Nanobody substitutions at the surface of a lipoyl-binding domain-containing protein

A tryptophan on a β-strand, grouped with a leucine, two lysines and a glutamate, marks the site considered here. The target is a lipoyl-binding domain-containing protein, possibly represented by just one domain.

Target sequence: MTHLKKKDGLWILHNDKDFCMGLTKEMQDELGEVSFVSFPKIGQTIKAGEPFLEVEAEKAVSEFKSPVTGVVSSINEKAEKDPAALNTEDELDAWLLSFRQVDVEEFETL

Starting nanobody: EVQLLESGGGEVQPGGSLRLSCAASGFTVSEKSMSWYRQAPGKQREWVSIIYTPGTTEYAESVKGRFTISRDNAKNTLYLQMSSLRAEDTAVYYCARFKGWSSDDDDPDFFYWGQGTLVTVKP

Folding the sequences together gives this model.
Amino acid sequence: MTHLKKKDGLWILHNDKDFCMGLTKEMQDELGEVSFVSFPKIGQTIKAGEPFLEVEAEKAVSEFKSPVTGVVSSINEKAEKDPAALNTEDELDAWLLSFRQVDVEEFETL
Amino acid sequence: EVQLLESGGGEVQPGGSLRLSCAASGFTVSEKSMSWYRQAPGKQREWVSIIYTPGTTEYAESVKGRFTISRDNAKNTLYLQMSSLRAEDTAVYYCARFKGWSSDDDDPDFFYWGQGTLVTVKP
Repeated sequence: MTHLKKKDGLWILHNDKDFCMGLTKEMQDELGEVSFVSFPKIGQTIKAGEPFLEVEAEKAVSEFKSPVTGVVSSINEKAEKDPAALNTEDELDAWLLSFRQVDVEEFETL
Repeated sequence: EVQLLESGGGEVQPGGSLRLSCAASGFTVSEKSMSWYRQAPGKQREWVSIIYTPGTTEYAESVKGRFTISRDNAKNTLYLQMSSLRAEDTAVYYCARFKGWSSDDDDPDFFYWGQGTLVTVKP
């Protein structure tokens, strides 16, 4: 059973009832230093395929579409105030937000 | 070569405490996010806790307030302090570290795992 998947520059980690998402190291390298993230609101429902987050960085601006349907349960508040915190050595440190109410079978098919 | 070796499991009465250790070699434990997982008989392996490199921690809802993840750089060791143990905490406990993506490999499991240590909470 795989607890970690990646799609379109995001990694997704299944942590209990939460599905945490973040930037892969490859995406971090493509973006360069991150300067702004447009986070969704906690409690917002996002559907699979829906744009949910935008990252502005040194080399690019990227719009991300959600790989799964879920409800935003938390955001990385440190990255909201200091976006360069998303430029990390450890891949999992670059977490952005988590969802709840994700269909586990939808996650498993990624 | 990365190796993870868990220890500290055993039998304990309900309400009891245990501290699990995960001795790491081949990397520095504070430079990687480190996790604990557990697998009860007949169930899927489930996440328990993670400690990120800056020291921020997260826990599964079922263990919040009872378990504490920590690390000791001098010993290169990850810990799970478990207290207020319940029968449902009975499981084999594994420490884990993300090992990276493989572009040439269909390996669906991107973590290094230890061999596990058994925790049995008597009814």

All structures and binding outcomes below are computer predictions, not measurements. Numbering is sequential along each chain and follows no antibody scheme.

Initially, the binder's CDR3 lies against that tryptophan, target W11, and the target's N-terminal segment. CDR1 and CDR2 meet target D90 to D93, a mostly helical stretch, while the framework reaches target M1, H3, N15 and D16. Each design is built from and compared with the template, the best design so far.

(1) P108N in CDR3 improves predicted binding and becomes the template. Proline rests against target T2, whereas asparagine hydrogen-bonds to it through both backbone and side chain. Binder R45 also gains a backbone hydrogen bond to target H3. A polar residue appears to suit this polar terminal loop.

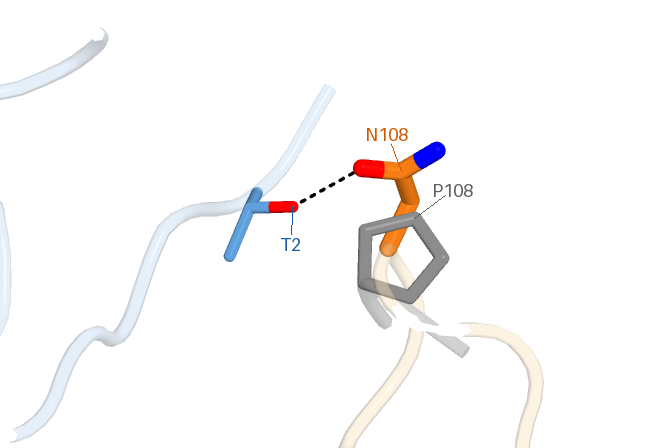
P108N beside target T2, with the old side chain gray, the new one orange and the target blue. Each close-up shows one of several predicted models, with close polar atoms joined by dashes; a bond that most other predictions lack is treated as absent in the text.

(2) With P54R in CDR2 and W101P in CDR3, predicted affinity is far lower. In the template, P54 grazes target D93, while W101 lies against target L4, K5, K6 and W11 and hydrogen-bonds to E91. The variant has no reliable pose, and this pairing cannot separate the two effects.

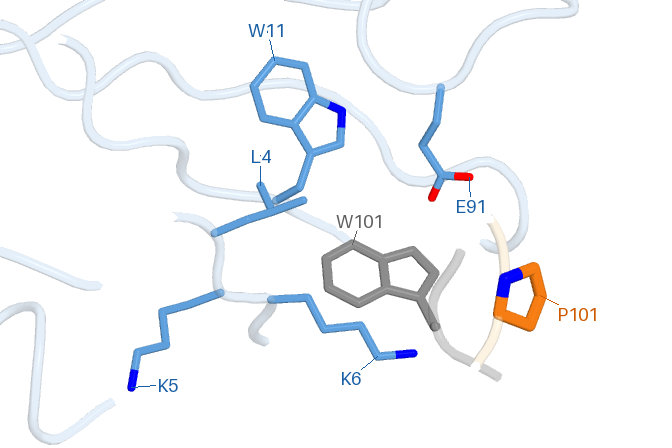
W101P laid onto the template's pose, among target L4, K5, K6, W11 and E91.

(3) Y52N in CDR2 is expected to reduce affinity greatly. Tyrosine covers target L92 and W95, but asparagine meets only D93. The binder shifts, parting its W47 and A60 from target D16 and loosening its T53 against target D90. A small amide probably cannot replace a ring on this hydrophobic patch.

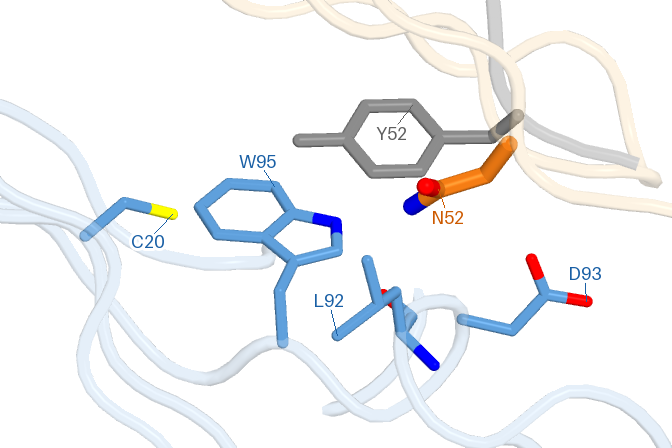
Y52N near target C20, L92, D93 and W95.

(4) Combining W101Q and F111Y in CDR3 sharply reduces predicted binding. The substitutions alter both the tryptophan spanning target L4 to K6 and W11 and the phenylalanine resting on target L4. No dependable pose emerges, and this design alone implicates neither individually.

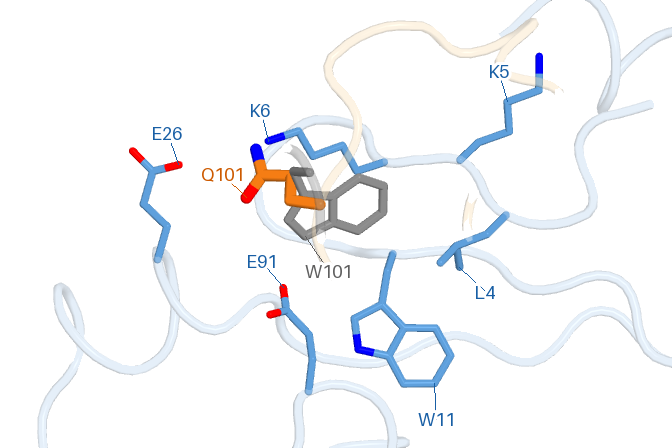
W101Q laid onto the template's pose, with target L4, K5, K6, W11 and E91.

(5) F111V gives much lower predicted affinity. The variant cannot be placed with confidence, but a short, branched valine plausibly fails to cover target L4 as phenylalanine does. Hydrophobicity alone seems insufficient here.

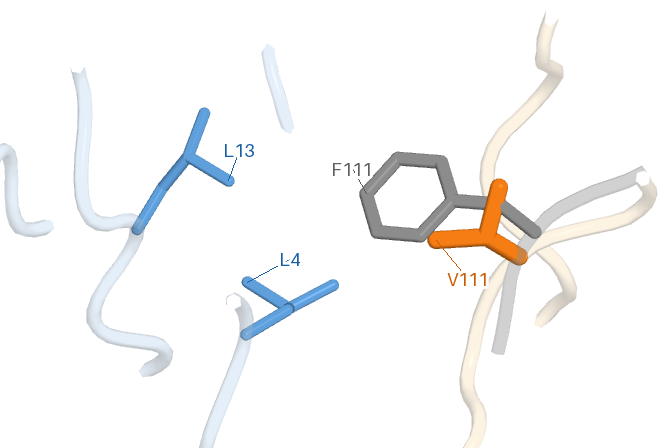
F111V beside target L4 and L13.

(6) When P54N accompanies N108T, predicted binding is greatly reduced. The pair removes the proline near target D93 and the asparagine hydrogen-bonded to target T2, leaving the pose uncertain. Either substitution, or both, could be responsible.

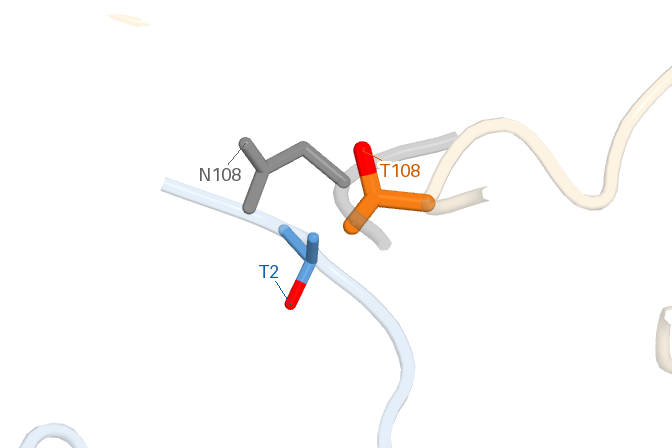
N108T beside target T2.

(7) I50Y in CDR2 lowers predicted affinity substantially. Isoleucine only brushes target L92, while tyrosine presses against both L13 and L92. However, the pose moves and binder S33 loses its contact with target L92, suggesting that the ring is too bulky for this space.

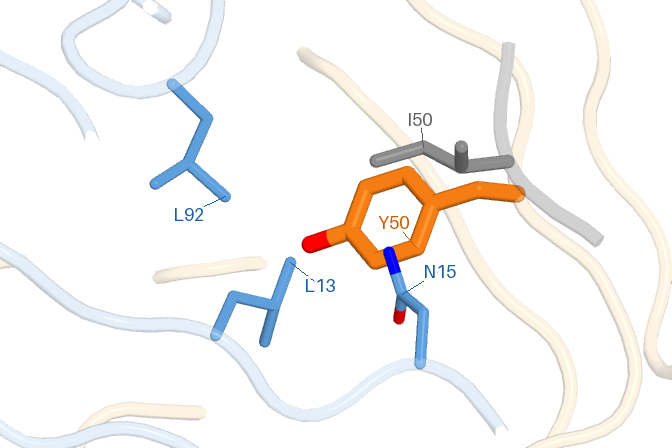
I50Y among target L13, N15 and L92.

(8) P54G is expected to reduce affinity severely. The proline has only a glancing contact with target D93, so contacts do not explain the result, and the variant lacks a trustworthy pose. Proline may hold CDR2 in a shape that flexible glycine cannot maintain.

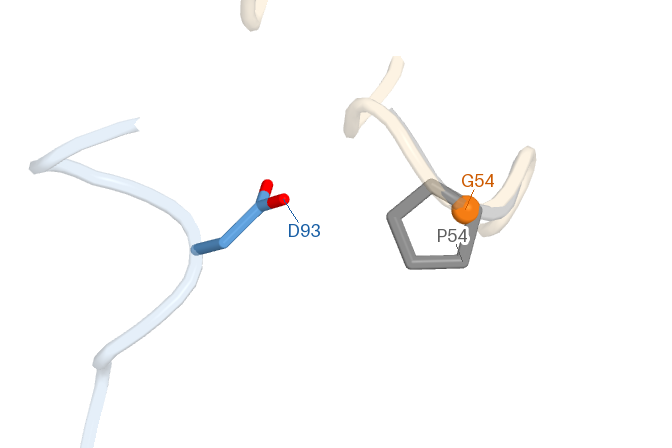
P54G laid onto the template's pose, near target D93.

(9) For W101P alone, predicted binding is greatly reduced. No reliable pose is found. Proline cannot reproduce the indole's broad contact with target L4, K5, K6 and W11 or its hydrogen bond to E91, and it may distort CDR3. This substitution is thus sufficient for a loss like that of design 2.

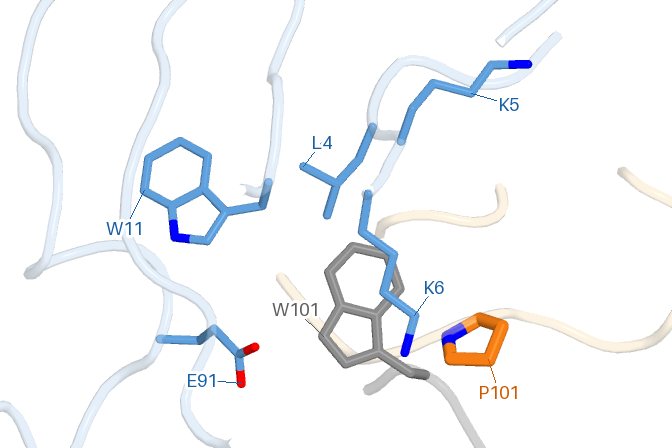
W101P overlaid on the template's pose, with target L4, K5, K6, W11 and E91.

(10) F98S in CDR3 leaves predicted affinity far lower. Phenylalanine bridges L4 on the target's strand and E91 and L92 on its helix. Serine is presumably too small and polar to fill that gap, although the variant's placement is unresolved.

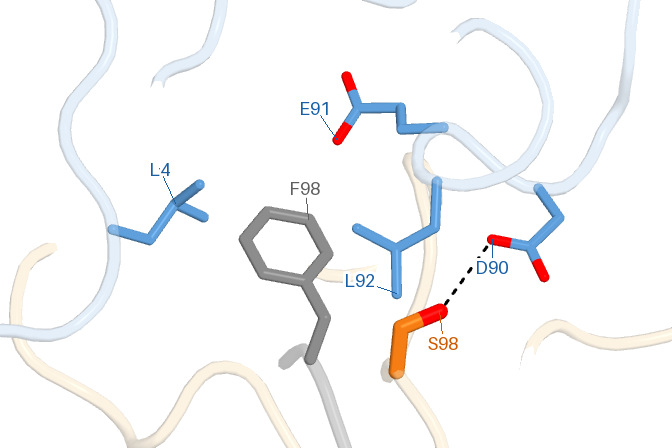
F98S among target L4, D90, E91 and L92.

(11) After K32R in CDR1, predicted binding is essentially unchanged, and the template keeps lysine. Lysine skims target D90, and arginine skims both E89 and D90. The positive charge is conserved, and neither side chain engages these acids closely.

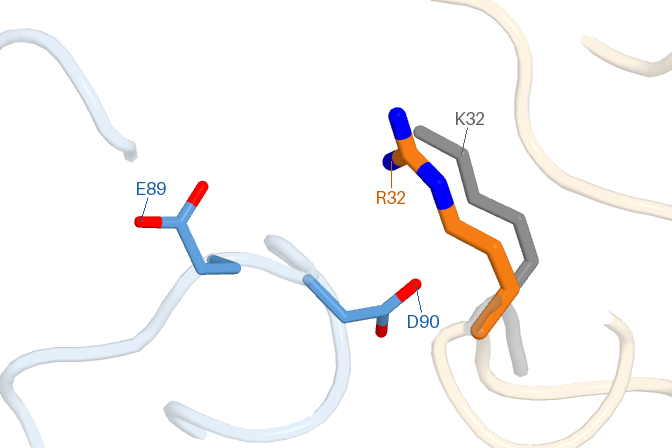
K32R near target E89 and D90.

(12) S33I in CDR1 with F110W in CDR3 is expected to reduce affinity steeply. In the template, S33 hydrogen-bonds to target D90 and D93 and touches L92, while F110 rests on target T2 and L4. Losing the hydroxyl or crowding either site could matter, but the variant gives no credible pose to examine.

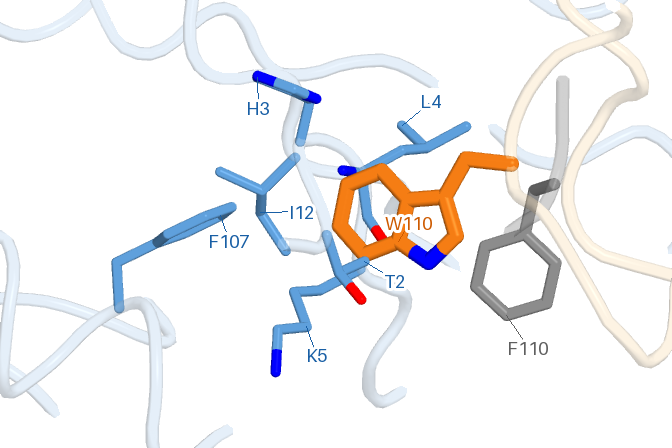
F110W laid onto the template's pose, near target T2, H3, L4 and K5.

(13) With Y52F and F111Y together, predicted affinity is higher, and both enter the template. F52 retains target L92 and W95 and adds D93, while Y111 stays on target L4. Binder W47 exchanges its contact with target D16 for one with L13 and a backbone hydrogen bond to N15. Binder I50 settles against target L92, and binder S33 loses its L92 contact and its hydrogen bond to D93. Neither substitution can be credited alone, though the tolerance of Y111 points to W101Q as the likelier cause in design 4.

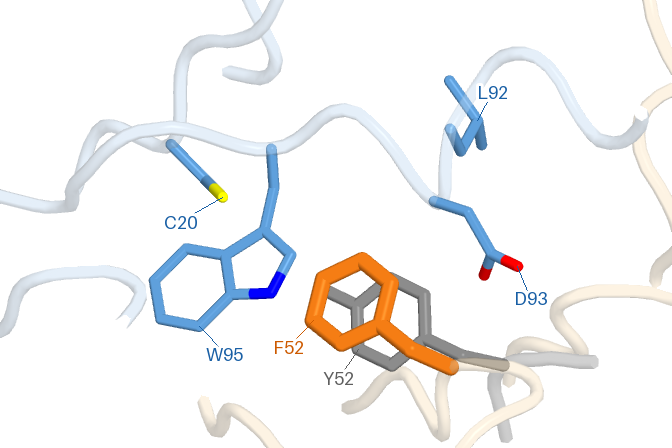
Y52F among target C20, L92, D93 and W95.

(14) Pairing S33A with W101L greatly reduces predicted binding. Alanine keeps the backbone hydrogen bond to target D90 and touches L92, but loses the side-chain bond to D90. Leucine still meets target L4, K6, W11 and E91, yet gives up K5 and the hydrogen bond to E91. Hydrogen bonds from binder E58 to target S98 and from binder D107 to the target L4 backbone also disappear. These polar losses may together explain the decline.

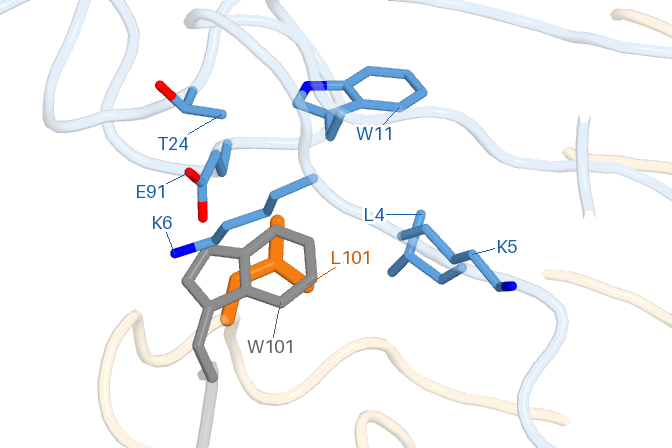
W101L among target L4, K5, K6, W11 and E91.

(15) W101P, made on the current template, again yields far lower predicted affinity. The pose is once more unreliable. The revised rings at binder positions 52 and 111 evidently cannot compensate for removing the tryptophan from between target W11 and E91.

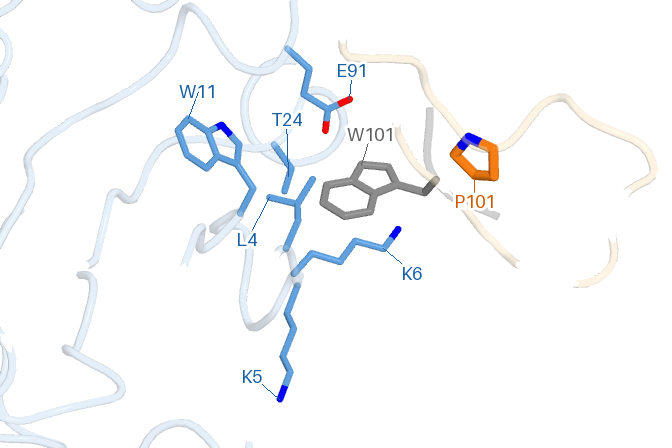
W101P laid onto the current template's pose, with target L4, K5, K6, W11 and E91.

(16) E58I in CDR2 is expected to enhance affinity and is carried forward. Glutamate hydrogen-bonds to target S74 and S98 and leans on W95. Isoleucine forgoes those bonds and sits against target C20 and W95, while binder I50 loses its contact with target L92. Covering this nonpolar patch probably gains more than hydrogen bonds that require a carboxylate to shed water.

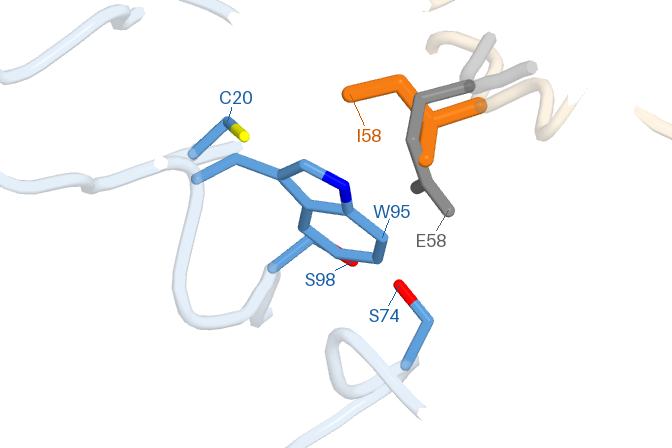
E58I among target C20, S74, W95 and S98.

(17) D105N in CDR3 leaves predicted binding about the same and is not retained. Aspartate scarcely reaches target T2, whereas asparagine forms a backbone hydrogen bond to it. The bond apparently adds little, perhaps because water competes for it.

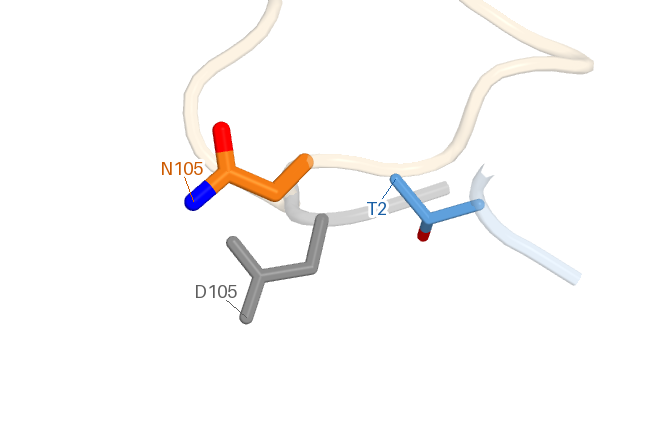
D105N beside target T2.

The best overall is design 16, which carries Y52F, E58I, P108N and F111Y. Its predicted binding is greatly improved over the start, and its interface is modelled with confidence.

Final sequence: EVQLLESGGGEVQPGGSLRLSCAASGFTVSEKSMSWYRQAPGKQREWVSIIFTPGTTIYAESVKGRFTISRDNAKNTLYLQMSSLRAEDTAVYYCARFKGWSSDDDDNDFYYWGQGTLVTVKP

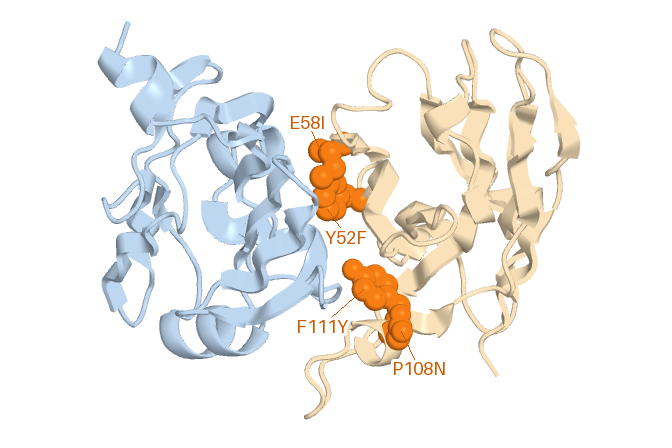
The final complex, with the target pale blue, the binder pale orange and side chains that differ from the start as orange spheres.

The predictions favor a binder that covers the target's nonpolar patches and surrounds them with hydrogen bonds. In CDR3, this means tryptophan at 101 against target L4 to K6, W11 and E91, phenylalanine at 98 between target L4 and L92, and an aromatic ring at 111 on target L4. In CDR2, it means a ring at 52 over target L92 and W95, isoleucine at 58 against target C20 and W95, and proline at 54, which ends up beside target K78.

Around this core, binder S33 hydrogen-bonds to target D90, T53 to target D93, W47 to target N15, and R45 and D107 to the target's N-terminal segment. Asparagine is favored over proline at binder position 108, although its bonds to target T2 do not persist in the final model. The predictions argue against replacing binder W101, placing small side chains at 52, 98 or 111, introducing glycine at 54, or enlarging 50 to tyrosine, while the conservative changes at 32 and 105 offer no expected gain.